# Designing an antibody Fv against an ArsR-family regulator

The target is an ArsR-family DNA-binding transcriptional regulator from Actinomycetes.

Target sequence: MTDFDADSWAARFTLLSDPTRLRLVAEMHAHPGSTVAELAAAVGITENAASQSIRALRDQGWVRSEKAGRMVRYEVVGDAIVHRILHDIIGVGHIAPGHGHDHAHP

Starting Fv, numbered sequentially along each chain: VH: EVKLLESGPGLVAPSESLSITCTISGFSLTDYSVSWIRQPPGKGLEWLGVIDKKGSTRFNSLFKSRLSITRDNSKSQVFLEMDSLQTDDTAMYYCAKINDDGAMDYWGQGTSVTVSS VL: EIVMTQSPKFMSTSIGDRVNITCKATQNVLNQVTWYQQKPGQSPQALIFLASKRHTGVPARFTGSGSGTDFTLTINNVKSEDLADYFCLQNYFRPETFGSGTKLEIK

Computed backbone of the complex, before any changes:
């Protein structure tokens, strides 16, 4: 019996077939602990759109939430396989200049 | 019952500023966002900006720094200000409530603004 | 910004007809499309949100369909009170953008 669950992974990857959801995951990978408002701004979508996409991503095991006081912060789940997949797709680096991050960007 | 009502100056001279008040009832500004939209005579709808339930704002880049949106939660009022009006800013101006699905589910009746000498 | 190309611009129809109004988005907006009706002299009113979900009080003869880039508002059994302008809106990408509108007239 194989431990590989193709049905589960197919459902997970179906969510990432949308480039905007993929950019949301990439942003959370680069900046763990981002809020919905920060993620929406970084990707160029509305906060409602971001909230709906993030909920779907969490339900399919890509991201998790954590309450920090009155705020909810999001990050990629702690799974080593998920992190390896995303690292290989996104690359090693920090990113294009101007993509929201901790550079002294205006 | 959800209601929104716009109140504005009616007539504004070119190069002056516009100030419109949206008075709401039937919901709290801390629970739902409010958008501003305008409609030039005989034309389509233009989205102007939004103030969210935390008081943060976002604007259509076509209008850049000409717009300001503020609110007074205790009076249930949202304020739109627009600087440097020209004749092509003549329009009906609306405020609208944004529901949990991100749609503008209730609109005010609008207030007419004419920019003319 | 996302362009919503709405067609037709103008349509004349008879009571009882079935009418289709379309919007095409320049990029995938998932299901984040709202349809609005604006009767003469009135403010817009929401009909359909999330592409297919009727707003409270909207008659069942109004239906919305589509996802991604192609969206349709269908009015079955058109009535005289359906004389209005119809607009789509996408609220996925910033800024929110409206279609140019469809004027529906009743013969």

All structures and binding effects here come from computation rather than measurement.

## CDR-L3 and the target's G44–T46 loop

Trial 1 makes two replacements, heavy G102S and light Y92F. Heavy G102 grazes target N48. Light Y92 hydrogen-bonds to target D18, rests against T20 and A49, and shares a backbone hydrogen bond with T46. The variant is predicted to greatly underperform the parent sequence, and no reliable pose emerges. Either losing the tyrosine hydroxyl or adding a side chain at glycine could be responsible.

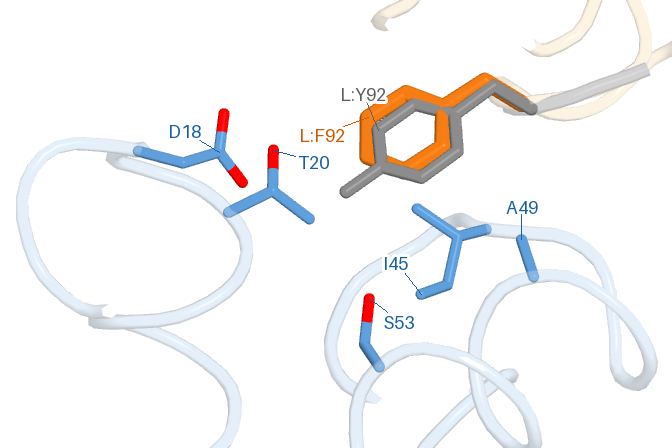
Light Y92F, overlaid on the parent's pose near target D18, T20 and A49, with the old side chain gray, the new one orange and target residues blue. Only one of the repeated predictions is pictured each time, with dashes for its possible hydrogen bonds; a bond that most other predictions lack is treated as absent in the text.

Trial 2 combines heavy G102N with light Y92L and R94M. Besides the same glycine and tyrosine, it replaces an arginine that lies against target A41, G44 and I45 and hydrogen-bonds to the backbone of the latter two. Relative to the parent sequence, the modelled interaction is far weaker. The Fv finds no clear placement, perhaps because two loop-gripping residues change together.

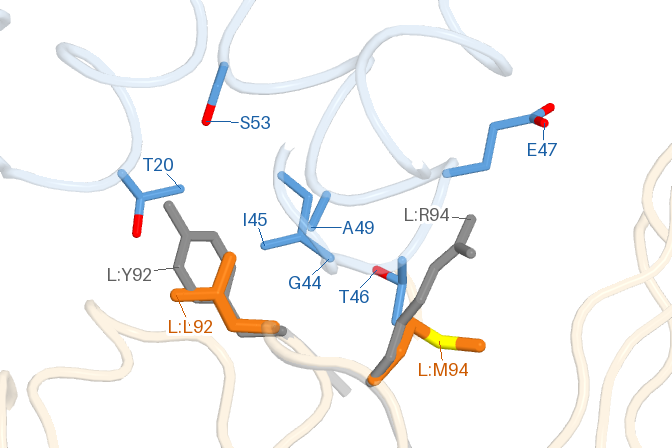
Light R94M and Y92L beside target T20, G44, I45 and A49.

Trial 3 tries light Y92M, F93S and E96S. Alongside Y92, F93 contacts target I45 and E96 contacts target T46. In silico, affinity falls far below that of the parent sequence, with no trustworthy pose. Removing neighboring aromatic rings plausibly strips away much of the surface that fits this loop.

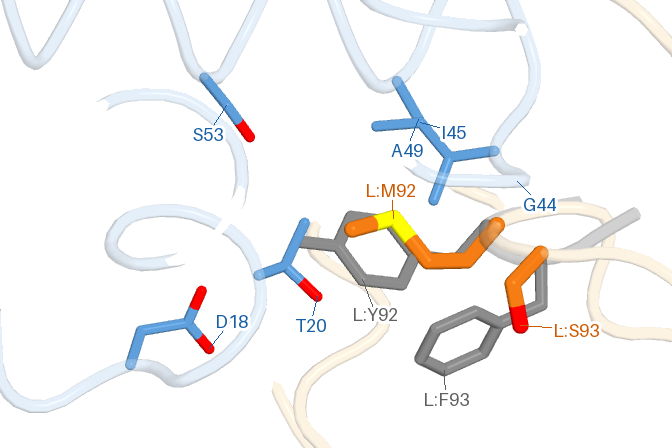
Light Y92M and F93S near target D18, T20 and I45.

Trial 4 introduces light N91L and R94V. N91 hydrogen-bonds through backbone to target T46, and R94 lies along target A41, G44 and I45. We'd expect binding to be stronger than the parent sequence's. L91 keeps its bond, while V94 keeps the G44 backbone bond and nestles against I45 and T46. Heavy R58 takes over contact with A41 and the I45 backbone, and heavy D52 now meets target E47. The compact valine may make room for R58, though neither replacement is tested alone. This variant becomes the parent sequence.

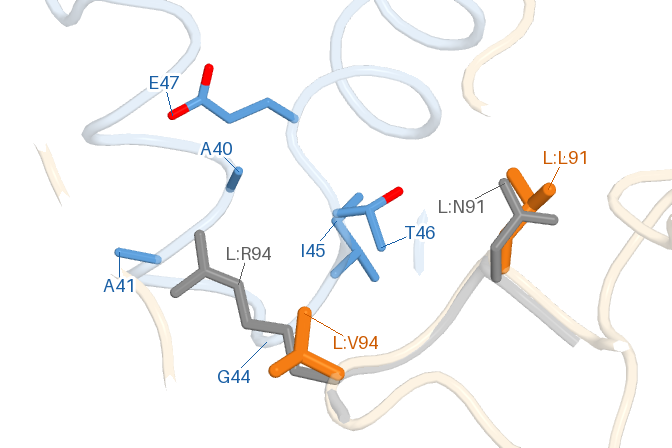
Light R94V and N91L beside target A41, G44, I45 and T46.

## The heavy-chain loops alongside CDR-L3

Trial 5 pairs heavy D100Q with light F93N. D100 only brushes target N48, while F93 leans on target I45. The pair makes predicted binding much weaker and leaves the pose uncertain. A small polar amide is probably a poor substitute for a ring against isoleucine.

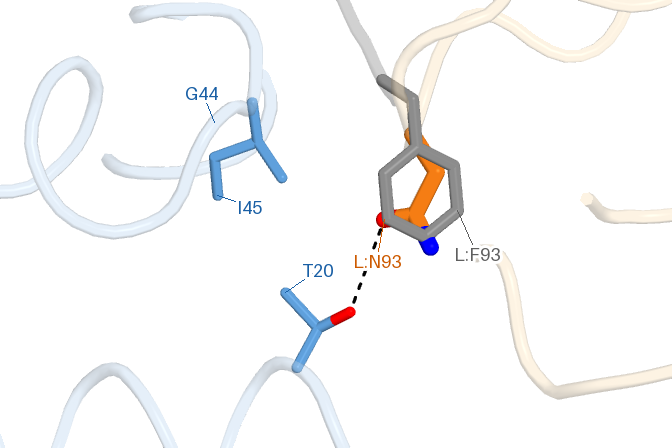
Light F93N near target T20, G44 and I45.

Trial 6 makes heavy D52E, K54D and G102Y. D52 sits against the like-charged target E47, while K54 and G102 skim target M71 and N48, respectively. Swapped into the parent sequence, these replacements severely impair computed binding. No dependable pose results. Extra negative charge near E47 and a bulky ring in place of glycine are both suspects.

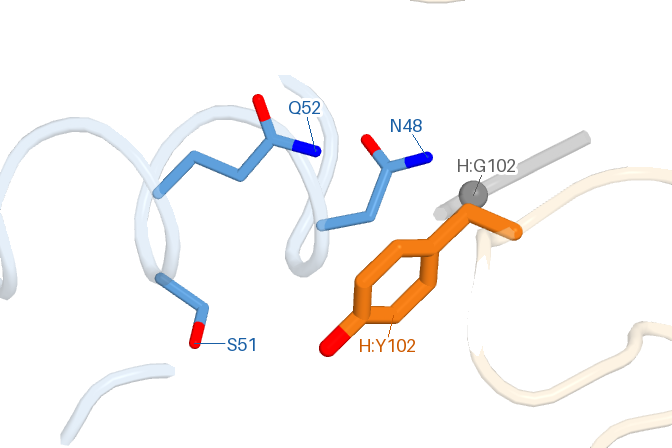
Heavy G102Y near target N48, S51 and Q52.

Trial 7 combines heavy G102F, at the glycine near target N48, with light V94P, at the valine bonded to the backbone of target G44. The variant is predicted to fall far short of the parent sequence, and its placement is unresolved. Proline has no backbone NH to donate and may distort CDR-L3, while phenylalanine may crowd CDR-H3.

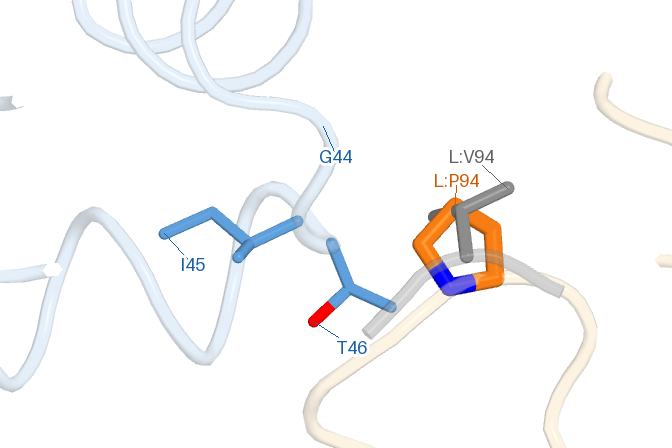
Light V94P beside target G44, I45 and T46.

Trial 8 tests heavy K54F, R58V and I98N. R58 contacts target A41 and hydrogen-bonds to the I45 backbone, K54 grazes target M71, and I98 has no lasting contact. Relative to the parent sequence, the modelled interaction is weaker. V58 merely brushes target E47, F54 and N98 make no stable contact, and light Y92 loses a contact it had made with I45. Valine probably lacks the reach and hydrogen-bond donors that arginine supplies.

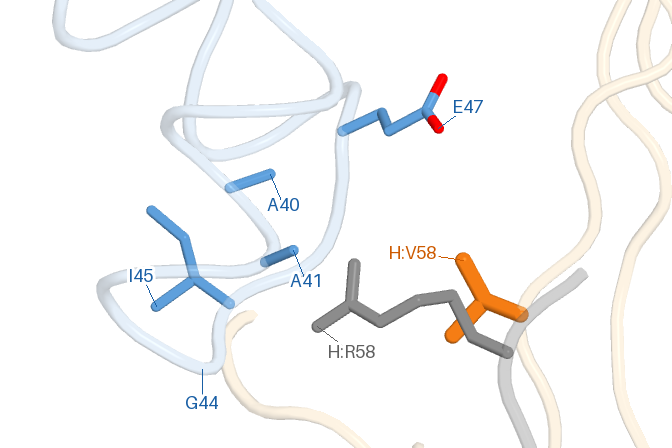
Heavy R58V near target A41, I45 and E47.

## CDR-L3 and its neighbors around target I45 and T46

Trial 9 makes light Y92H and E96I. In the parent sequence, Y92 reaches target D18, T20, I45, T46 and A49, and E96 touches T46. In silico, affinity declines sharply. H92 retains I45, A49 and the T46 backbone bond but loses D18 and T20, and light L30 also leaves D18. I96 still touches T46. The smaller ring may be unable to span the site, although the lost glutamate could matter too.

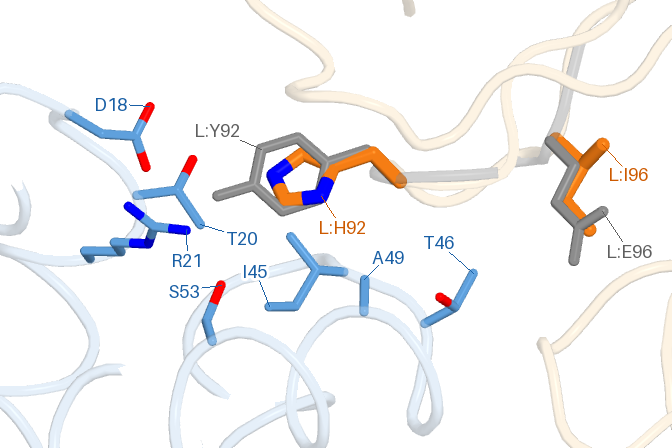
Light Y92H and E96I near target D18, T20, T46 and A49.

Trial 10 brings together heavy N99Q, heavy G102N and light E96Y. Both heavy residues skim target N48, and E96 lies against target T46. We'd expect binding far weaker than the parent sequence's, and no convincing pose appears. All these side chains grow, so crowding is a possible cause.

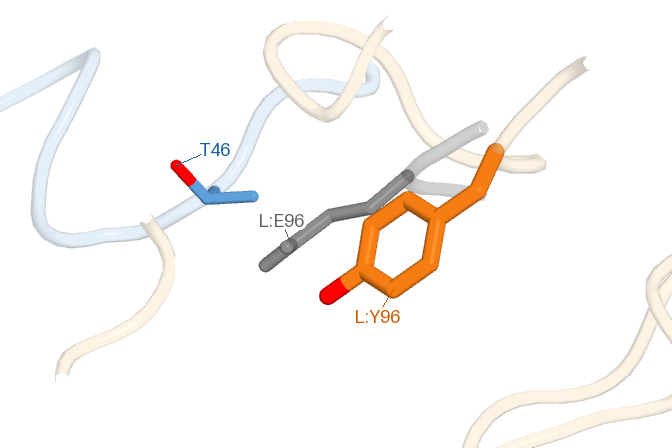
Light E96Y beside target T46.

Trial 11 tries heavy I98T, heavy G102I and light V94Y. I98 has no regular target partner, G102 borders target N48, and V94 fits against target G44, I45 and T46. The replacements make computed binding much weaker, without a settled pose. Tyrosine may be too broad for the valine's niche, but the glycine replacement confounds that reading.

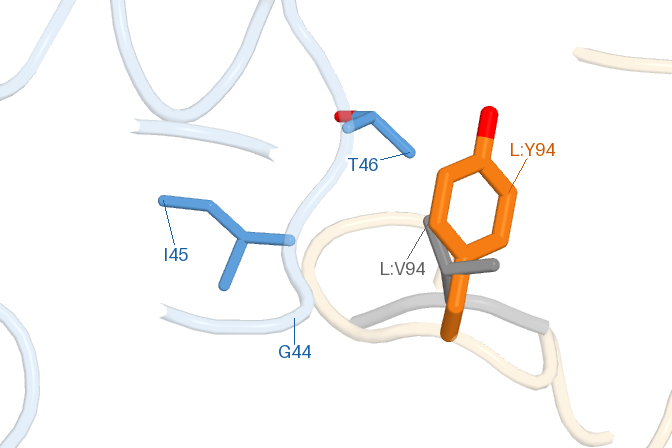
Light V94Y beside target G44, I45 and T46.

Trial 12 pairs heavy G102E, near target N48, with light F93M, at the ring touching target I45. Swapped into the parent sequence, they greatly impair predicted binding, and the pose is indeterminate. Every G102 replacement so far accompanies a large loss, suggesting a need for glycine's small size or flexibility, although none is isolated.

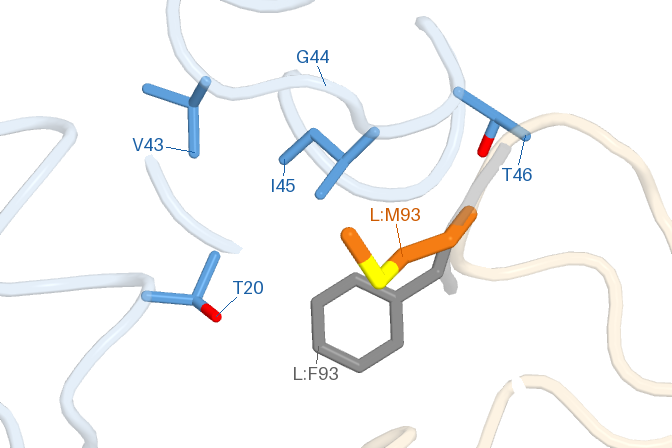
Light F93M near target T20, V43 and I45.

Trial 13 combines heavy K54D with light Y92G and F93Y. K54 grazes target M71, Y92 spans the surface from target D18 to A49, and F93 contacts target I45. The variant is predicted to underperform the parent sequence by a wide margin, with no credible pose. Deleting the Y92 side chain likely leaves a gap that a neighboring tyrosine cannot fill.

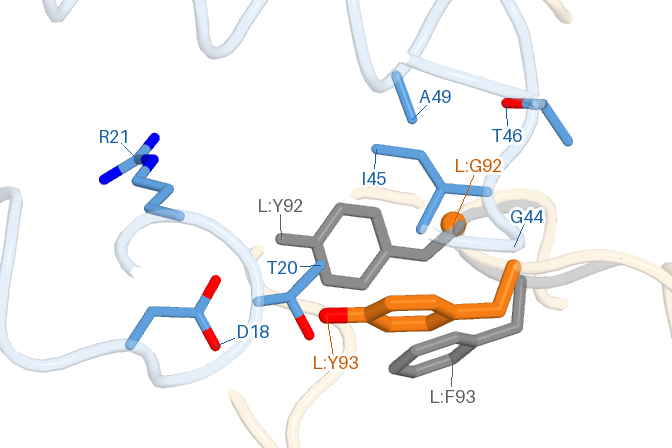
Light Y92G and F93Y, overlaid on the parent's pose near target D18, T20, I45 and A49.

## CDR-H2 and CDR-L1 on the flanks

Trial 14 makes heavy D52N, light Q32F and light L91N. D52 faces the negative target E47, Q32 hydrogen-bonds to target Q52, and L91 bonds through backbone to target T46. Relative to the parent sequence, the modelled interaction is stronger. N52 hydrogen-bonds to E47, F32 lies against A49 and Q52, and the restored N91 keeps the T46 bond. Relief of charge repulsion and added ring packing probably both help, though their shares are unknown. All three replacements enter the parent sequence.

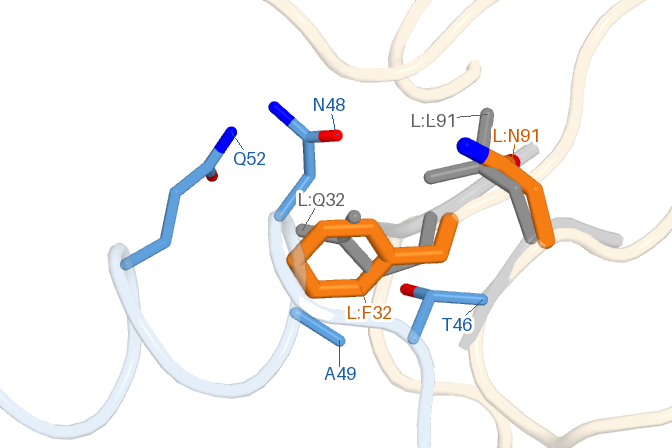
Light Q32F and L91N near target T46, A49 and Q52.

Trial 15 tests heavy N52L and light V94S. N52 hydrogen-bonds to target E47, and V94 holds target G44, I45 and T46. In silico, affinity declines relative to the parent sequence. L52 touches E47 without a hydrogen bond, and S94 keeps only the G44 backbone bond. Light L30 loses target D18, while heavy K54 gains a bond to the backbone of target R70. That gain apparently cannot offset the lost polar pairing and nonpolar contact.

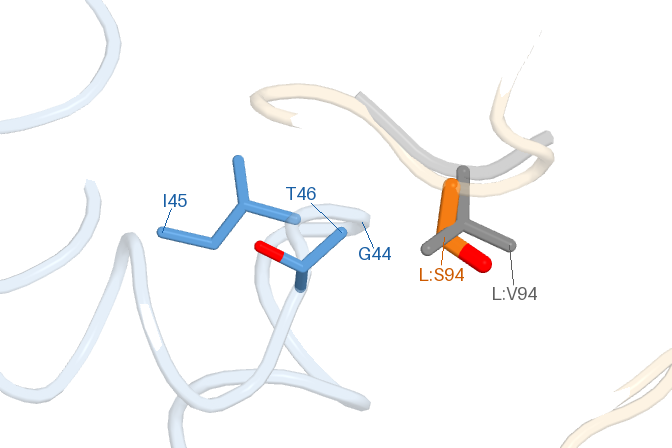
Light V94S beside target G44, I45 and T46.

Trial 16 pairs heavy R58F with light F32I. R58 engages target A41 and the I45 backbone, and F32 covers target A49 and Q52. We'd expect binding to be much weaker than the parent sequence's. F58 contacts E47 instead, and I32 retains only A49, though light V94 adds packing against target G44. Phenylalanine cannot reproduce arginine's hydrogen bonding, and isoleucine probably covers too little of the helix.

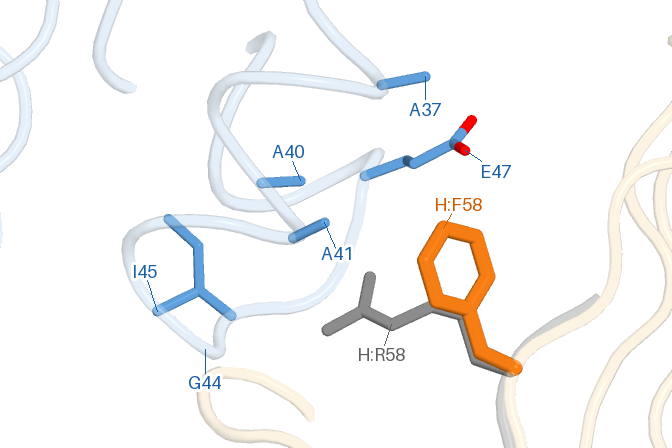
Heavy R58F near target A41, I45 and E47.

Trial 17 introduces heavy M104L and light L30D. M104 has no persistent target contact, and L30 rests against target D18. The pair makes predicted binding stronger. D30 forms a salt bridge with target R21, light N28 hydrogen-bonds to D18, and light F32 adds target N48. Meanwhile, light Y92 gives up its D18 bond, and heavy N52 loses its packing against E47 but keeps its hydrogen bond. The new charge pair is the likeliest explanation, although L104, still without target contact, could act indirectly. Both replacements are kept.

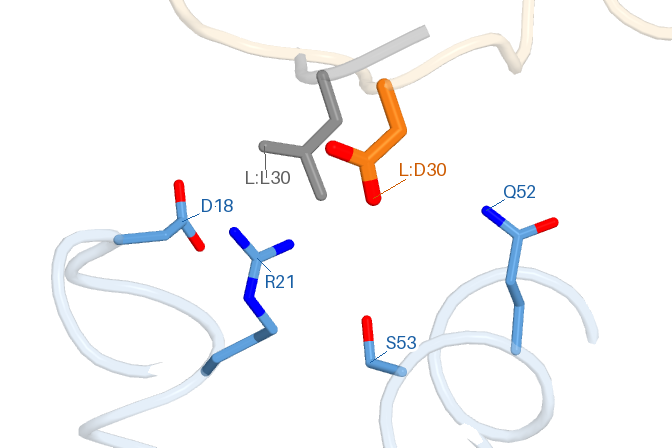
Light L30D near target D18 and R21.

## The whole interface

The best design comes from trial 17 and carries heavy D52N and M104L with light L30D, Q32F and R94V. It is predicted to bind far better than the starting Fv, with a confidently modelled interface.

Final sequence: VH: EVKLLESGPGLVAPSESLSITCTISGFSLTDYSVSWIRQPPGKGLEWLGVINKKGSTRFNSLFKSRLSITRDNSKSQVFLEMDSLQTDDTAMYYCAKINDDGALDYWGQGTSVTVSS VL: EIVMTQSPKFMSTSIGDRVNITCKATQNVDNFVTWYQQKPGQSPQALIFLASKRHTGVPARFTGSGSGTDFTLTINNVKSEDLADYFCLQNYFVPETFGSGTKLEIK

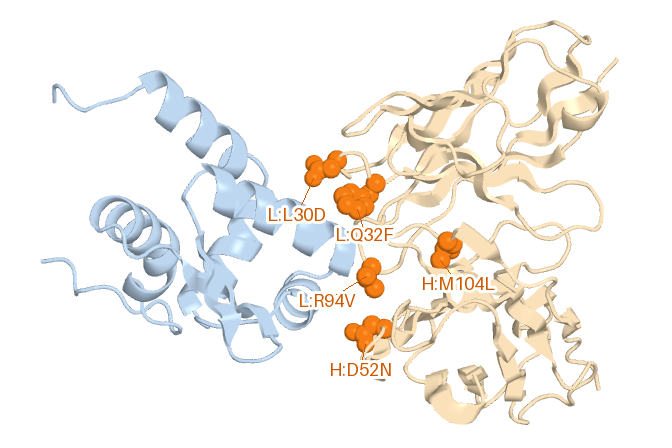
The final complex, with the target pale blue, the binder pale orange and side chains that differ from the start as orange spheres.

At the center, the predictions favor a CDR-L3 that holds the target's G44–T46 loop through backbone hydrogen bonds at light 91, 92 and 94. They favor tyrosine at light 92 over target T20, I45 and A49, phenylalanine at light 93 against I45, a compact nonpolar valine at light 94, and glutamate retained at light 96 beside T46. Light 91 makes its bond with either asparagine or leucine.

On the flanks, they favor arginine at heavy 58 to reach the backbone of target A40 and I45, and a neutral amide at heavy 52 facing E47. In CDR-L1, they prefer an acid at light 30 opposite target R21 and an aromatic ring at light 32 over N48, A49 and Q52. Light N28, light N31 and heavy D100 add hydrogen bonds to target D18, Q52 and N48, respectively.

The predictions argue against negative charge facing target E47, disturbing the CDR-L3 aromatics, replacing heavy R58 with a nonpolar residue, and adding any side chain at heavy G102. Because every trial combines replacements, these preferences for individual positions remain inferences.